The surface covered by the binder, a nanobody, was a mostly helical face of a protein from the Pseudomonas prophage PssSM-01. It mixed lysines and arginines with tyrosines, threonines, a histidine and a glycine.

Target sequence: MENKVVIKAEMSSEQASALLASLKSEYSAALNEHWYADTYRYVPEQDRHTAIVLKNPAMGAQRRLIGALTYSLKTAK

Starting nanobody: QLQLVESGGGLVQAGGSMRLSCAASRNTAFAYVGWHRQAPGKQRELVAKIILGRADYADSVKGRFTISRDNTKNTVYLQMNSLKVEDTAVYYCAALDFPNFMFYWGQGTQVTVSS

Backbone model:
């Protein structure tokens, strides 16, 4: 069975912008935390980002939301 | 940096068809990509987008235009059918480059629909 979860939510542009900033900060911090960890530091740099996200599903979800919020905010005008 | 290059525009008779292409300068999944257009004296408007695999269209083009992508060629397409004079505009592709969170526009391609 398909195990995809679909979410639709409306929010103000102020709320969307604030959420986007928070998600970017948390995503960047998580990426930096893992980048030099023993699990990943020996993965070639061109592959390391993908390897980190694959092993950390919350980062994958954050990445998807960051992209959707960014595009929506950039094109809402 | 990501570069987006549109092609396929030109002059077409009303009722005709045209296919626009947007090629990326490097590998991207095109997870966040769209086509926008700007007619003279008007604001740039959304035409079609793909967000995480789901296509959405402006009401004015539904049923006539189709957005698609070919990730093996790093290219996004806009198939435009049943063209109207009102579709005359410069068409731009836009995409989000992840991981740097940067939003990029192409230079645009002119589409002119004559009666």
């Amino acid at each position: 069975m398909e195990n995809k979860v679909v979410i639709k939510a409306e929010m103000s542009s102020e709320q969307a912008s604030a959420l986007l900033a928070s998600l970017k900060s948390e995503y960047s911090a998580a990426l930096n935390e893992h980048w030099y960890a023993d699990t990943y530091r020996y993965v070639p740099e061109q592959d390391r980002h993908t390897a980190i996200v694959l092993k950390n599903p919350a980062m994958g979800a954050q990445r998807r939301l960051i992209g959707a919020l960014t595009y929506s905010l950039k094109t809402a005008k | 940096q990501l570069q987006l290059v549109e092609s396929g525009g030109g002059l077409v008779q009303a009722g005709g068809s045209m296919r626009l292409s947007c090629a990326a300068s490097r590998n991207t999944a095109f997870a966040y990509v769209g086509w926008h257009r700007q007619a003279p004296g008007k604001q740039r408007e959304l035409v079609a987008k793909i967000i995480l695999g789901r296509a959405d269209y402006a009401d004015s083009v539904k049923g006539r235009f189709t957005i698609s992508r070919d990730n093996t060629k790093n290219t996004v397409y806009l198939q435009m059918n049943s063209l109207k004079v009102e579709d005359t505009a410069v068409y731009y592709c836009a995409a989000l480059d992840f991981p740097n969170f940067m939003f990029y526009w192409g230079q645009g391609t002119q589409v002119t629909v004559s009666s």

All structures and effects on binding came from computation, not experiment. Residues were numbered sequentially along each chain, without an antibody scheme. Each step was made on the baseline, the best design so far, and compared with it.

Step 1 changed binder Val33 to Asp in CDR1, and Ala94 to Phe, Phe101 to Leu and Phe103 to Tyr in CDR3. The starting nanobody could not be placed reliably on the target, so the old residues had no assignable partners. The variant ranked lower and was dropped. Its placement was also uncertain, leaving the loss unexplained.

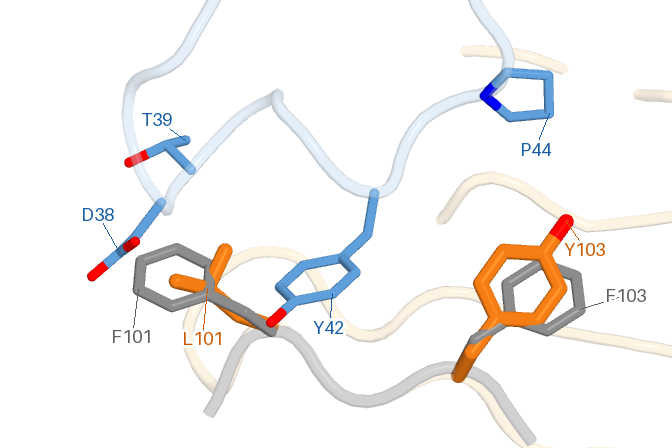
Binder Phe101 to Leu and Phe103 to Tyr (old side chains gray, new orange), with target Asp38, Thr39, Tyr42 and Pro44 (blue). Dashes in these pictures mark polar contacts in a single prediction; a bond that most other predictions lack is treated as absent in the text.

Step 2 combined Tyr32 to Val in CDR1, Ile51 to Phe in CDR2, and Phe98 to Pro and Phe103 to Leu in CDR3. Predicted affinity was lower, and no dependable binding mode emerged to show why.

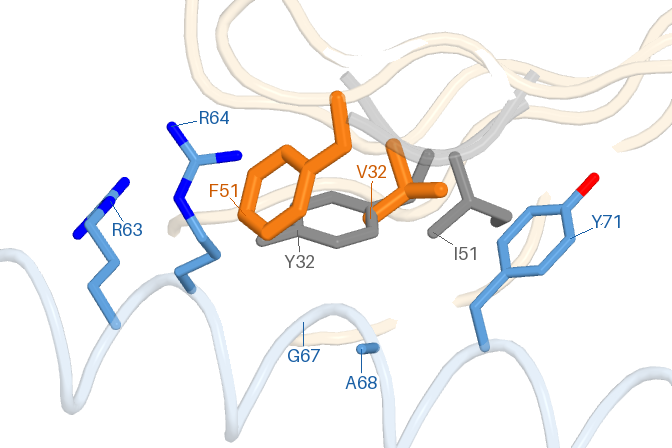
Binder Tyr32 to Val and Ile51 to Phe, with target Arg64, Gly67 and Tyr71.

In step 3, binder Phe103 to Trp was tried alone on the starting design. The change was computed to be unfavorable. With the complex still unresolved, no contact could account for the larger ring's effect.

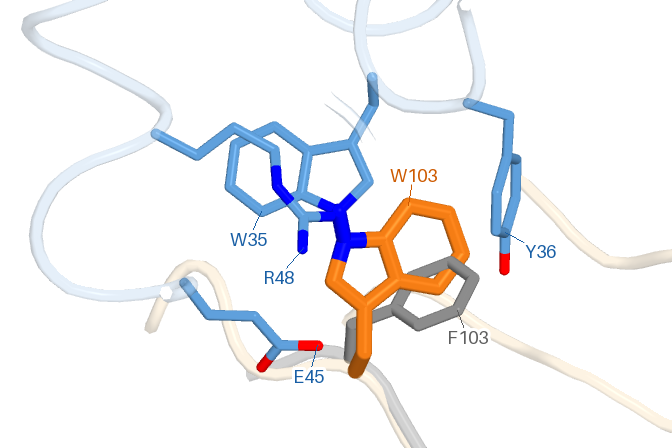
Binder Phe103 to Trp, with target Trp35, Tyr36, Glu45 and Arg48.

Step 4 spanned the three CDRs with Tyr32 to Trp, Ile51 to Leu, Arg54 to Leu and Phe103 to Ser. This design ranked below the baseline and likewise offered no trustworthy interface to interpret.

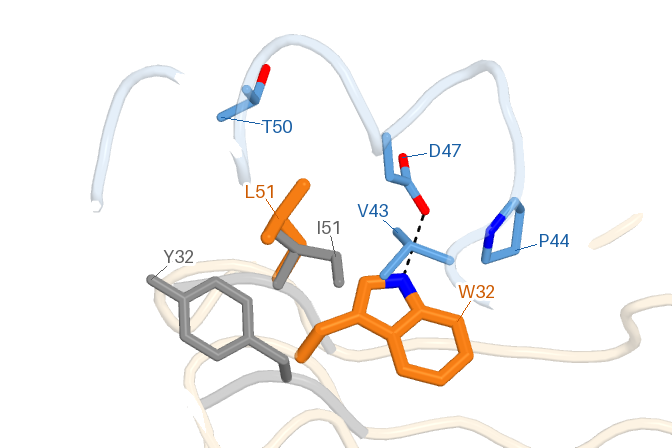
Binder Tyr32 to Trp and Ile51 to Leu, with target Val43, Pro44, Asp47 and Thr50.

Step 5 joined Ala29 to Ser, Ala31 to Phe and Tyr32 to Val in CDR1 with Phe103 to Leu in CDR3. Predicted affinity was essentially unchanged. The binder's position stayed in doubt, and the starting design remained the baseline.

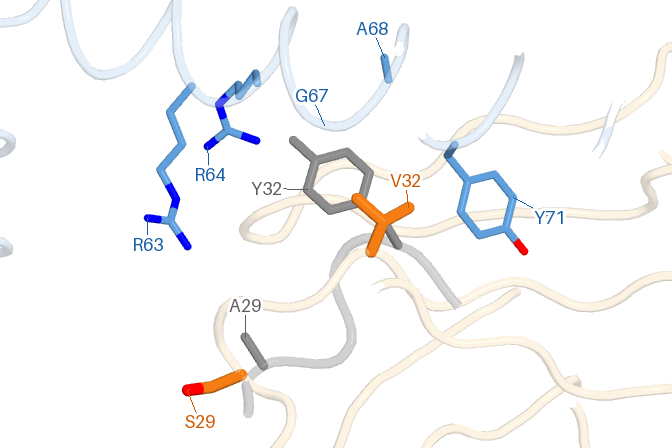
Binder Tyr32 to Val and Ala29 to Ser, with target Arg63, Arg64 and Tyr71.

Step 6 isolated binder Phe103 to Leu. The design ranked higher and became the baseline. It now had a defined pose, with Leu103 resting against target Tyr71, Lys74 and Thr75. A branched aliphatic side chain probably fitted this stretch of helix better than phenylalanine or tryptophan. The accompanying changes in steps 2 and 5 had apparently masked that benefit.

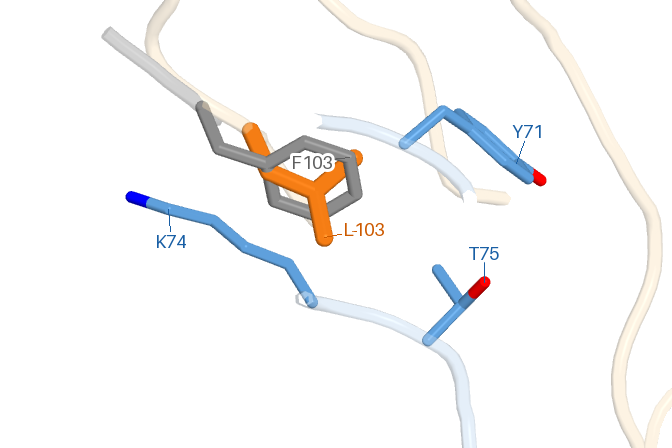
Binder Phe103 to Leu, with target Tyr71, Lys74 and Thr75.

Step 7 changed Ile51 to Phe and Arg54 to Ser in CDR2, and Asn100 to Thr and Phe101 to Asp in CDR3. Ile51 had touched target Ala68 and Tyr71, Arg54 lay near the like-charged target Lys8, Asn100 had no stable partner, and Phe101 leaned on target Ile66. Predicted affinity was higher, and all four changes were kept. Asp101 formed a salt bridge with target Lys24, Phe51 retained the isoleucine's partners, and Ser54 and Thr100 made no lasting contact. Binder Lys49 parted from target Tyr71. Adding a charge pair and removing a repulsion plausibly suited this basic surface, although neither was tested alone.

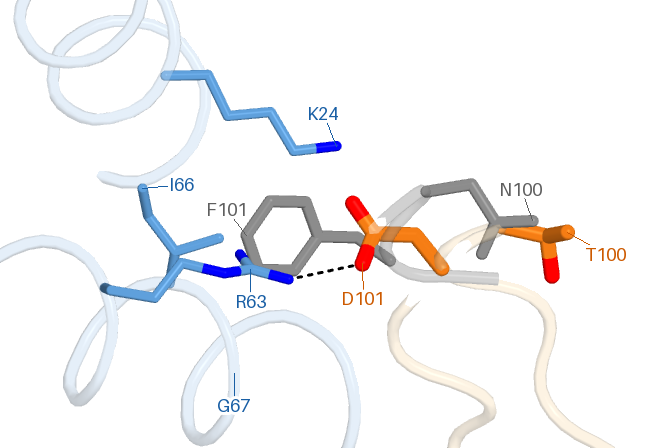
Binder Phe101 to Asp and Asn100 to Thr, with target Lys24, Arg63 and Ile66.

Step 8 changed Val33 to Ile in CDR1, where the valine only grazed target Tyr71. The variant ranked far lower and was discarded. It no longer had a reliable pose, perhaps because the extra carbon disturbed the packing that supported the loop.

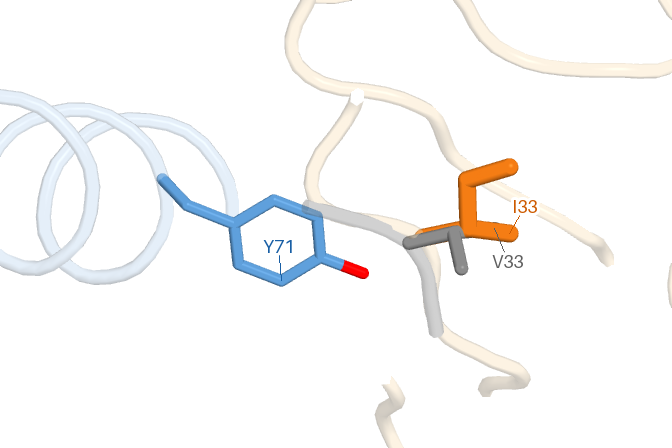
Binder Val33 to Ile, with target Tyr71.

Step 9 paired Phe30 to Asn with Tyr32 to Val in CDR1. Phe30 had no persistent contact, whereas Tyr32 hydrogen-bonded to the backbone of target Arg64 and covered target Gly67, Ala68 and Tyr71. The pair was computed to be strongly favorable and was carried forward. The binder shifted, with Asn30 hydrogen-bonding to target Arg63 and Val32 sitting on target Gly67 and Tyr71. Binder His36 and Lys49 also came to pack against that tyrosine, while Ala94 lost its backbone hydrogen bond to it. Binder Phe51 left target Ala68 and Tyr71 and gained a backbone hydrogen bond to target Arg64. The smaller valine may have let the binder settle differently on the helix, but it had not rescued steps 2 or 5, and its effect could not be separated from that of Asn30.

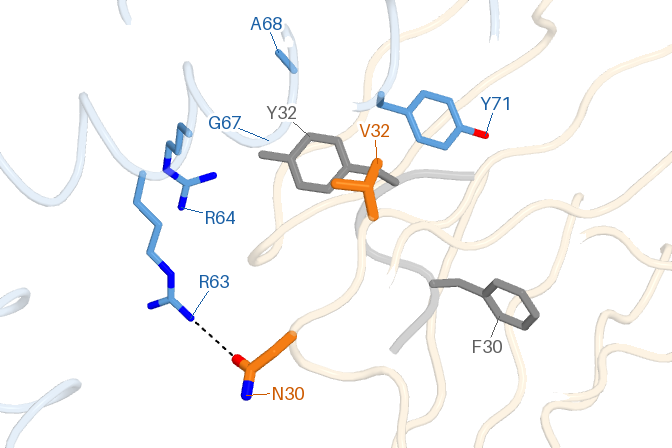
Binder Tyr32 to Val and Phe30 to Asn, with target Arg63, Arg64, Gly67 and Tyr71.

In step 10, Leu52 to Tyr replaced a CDR2 residue that lay against target Arg63 and Arg64, with a backbone hydrogen bond to the latter. Predicted affinity was lower, so leucine stayed. Tyr52 preserved those contacts, but the hydrogen bonds from binder Asn30 and Phe51 to the two arginines disappeared, and binder Phe98 moved from target Gly67 to Arg63. The bulkier ring seemed to fit only at its neighbors' expense.

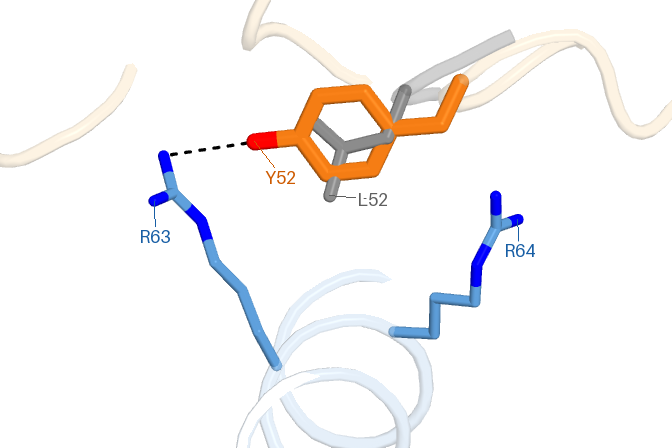
Binder Leu52 to Tyr, with target Arg63 and Arg64.

Step 11 changed binder Val32 to Glu, over target Gly67 and Tyr71, and binder Leu52 to Phe, beside the arginine pair. The design ranked far below the baseline and could not be positioned with confidence. Burying a carboxylate in a nonpolar contact was a likely cost, though the ring at position 52 may have contributed.

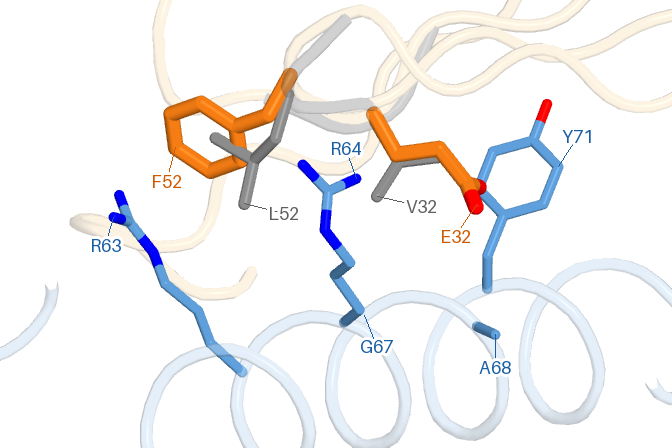
Binder Leu52 to Phe and Val32 to Glu, with target Arg63, Arg64, Gly67 and Tyr71.

Step 12 introduced Gly34 to Leu in CDR1, with Phe51 to Leu, Leu52 to Met and Ser54 to Met in CDR2. Gly34 had made a backbone hydrogen bond to target Tyr71, and all three CDR2 residues had hydrogen-bonded to target Arg64. The set was computed to be unfavorable and was not kept. In a shifted pose, Leu34 touched target Tyr71, Leu51 target Arg63 and Arg64, Met52 target His49, Val53 and Arg63, and Met54 target Arg64. Binder Asn30 exchanged target Arg63 for His49 and Thr50, and binder Val32 lost its packing. The new contacts apparently did not repay those given up.

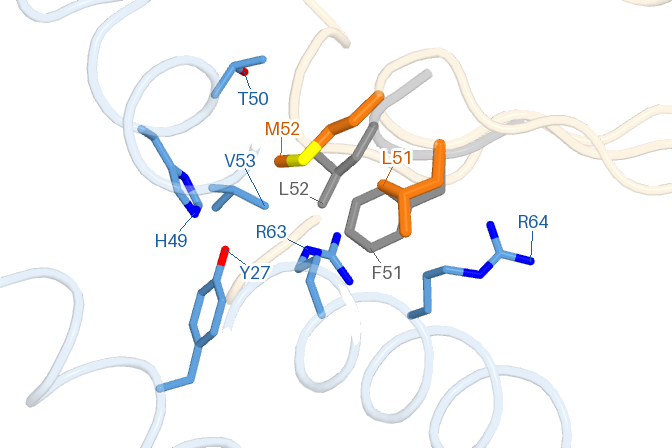
Binder Leu52 to Met and Phe51 to Leu, with target His49, Val53, Arg63 and Arg64.

Step 13 changed Pro99 to Phe at a CDR3 position with no consistent target partner. The variant ranked higher and became the baseline. Phe99 packed against target His49, while binder Phe98 moved from target Gly67 onto Tyr27, Arg63 and Ile66. The new ring probably extended the interface, and removing the proline may have freed the loop to reseat its neighbor.

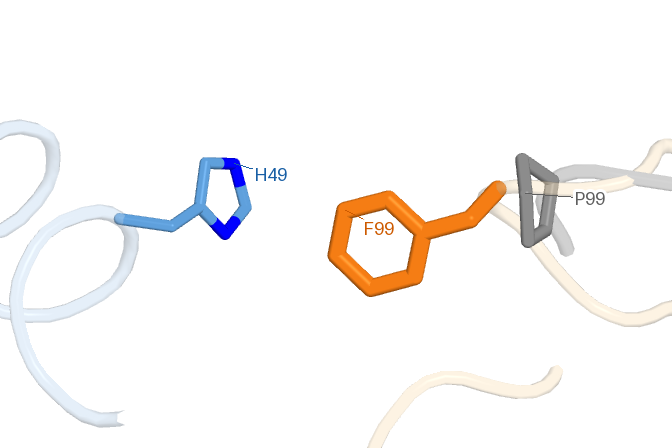
Binder Pro99 to Phe, with target His49.

In step 14, binder Gly34 to Lys altered the residue with a backbone hydrogen bond to target Tyr71. Predicted affinity was much lower, and glycine was retained. No credible pose remained, suggesting that a long, charged side chain obstructed the tyrosine's close approach.

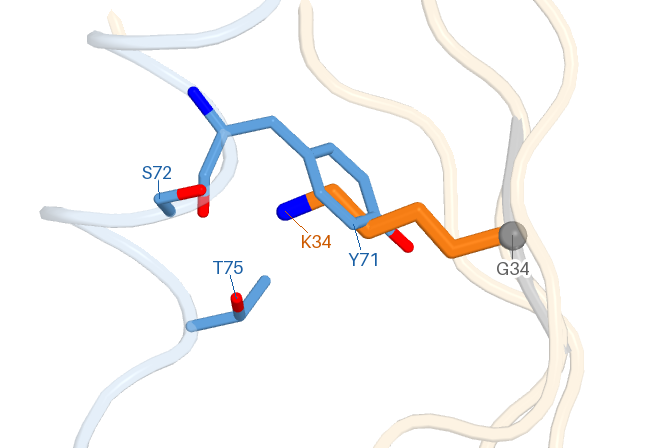
Binder Gly34 to Lys, with target Tyr71, Ser72 and Thr75.

Step 15 combined Leu52 to Tyr and Gly53 to Trp in CDR2 with Phe98 to Gln and Leu103 to Asn in CDR3. Gly53 had no regular partner, but Leu52 touched target Arg63 and Arg64, Phe98 target Tyr27, Arg63 and Ile66, and Leu103 target Lys74 and Thr75. The design ranked far lower, and its binding mode became uncertain. Crowding in CDR2, the loss of two hydrophobic CDR3 side chains, or both could have been responsible.

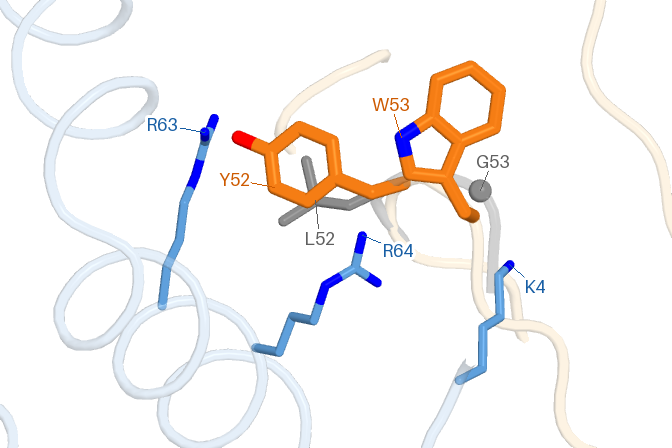
Binder Leu52 to Tyr and Gly53 to Trp, with target Lys4, Arg63 and Arg64.

Step 16 changed binder Phe98 to His, on target Tyr27, Arg63 and Ile66, and binder Met102 to Asp, where there was no sustained contact. The pair was computed to be unfavorable and was set aside. His98 merely brushed target Ile66, and Asp102 found no steady partner. Reduced packing by the smaller, more polar ring was a plausible cause, though it was not isolated.

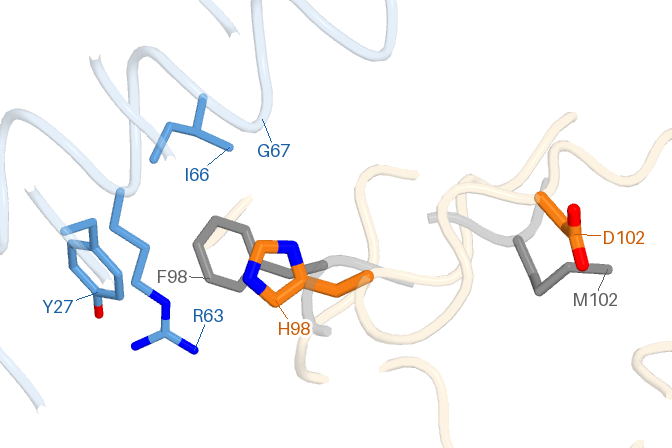
Binder Phe98 to His and Met102 to Asp, with target Tyr27, Arg63 and Ile66.

The best design was that of step 13, which ranked far higher than the start and had a confidently predicted interface. It carried Phe30 to Asn, Tyr32 to Val, Ile51 to Phe, Arg54 to Ser, Pro99 to Phe, Asn100 to Thr, Phe101 to Asp and Phe103 to Leu.

Final nanobody: QLQLVESGGGLVQAGGSMRLSCAASRNTANAVVGWHRQAPGKQRELVAKIFLGSADYADSVKGRFTISRDNTKNTVYLQMNSLKVEDTAVYYCAALDFFTDMLYWGQGTQVTVSS

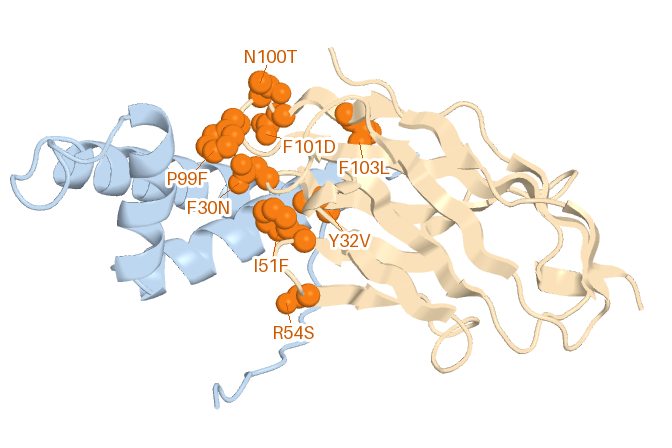
The final complex, with the target pale blue, the binder pale orange and side chains differing from the start as orange spheres.

Overall, the predictions favored a binder that enclosed target Tyr71, using a compact Val32 and a bare Gly34 alongside His36, Lys49 and Leu96. In CDR3 they preferred an aliphatic Leu103 against target Lys74 and Thr75, an aromatic Phe98 on target Tyr27, Arg63 and Ile66, and an aromatic Phe99 on target His49. The target's basic residues were best met by polar groups: Lys24 by binder Asp101, Arg63 by binder Asn30, and Arg64 by binder Ser54 and backbone hydrogen bonds at positions 51 and 52. Of the retained changes, only Leu103 and Phe99 were tested singly. The predictions disfavored isoleucine at binder position 33, lysine at 34, tyrosine at 52 and tryptophan at 103, and, from combined changes only, a charge at 32 or a polar side chain at 98.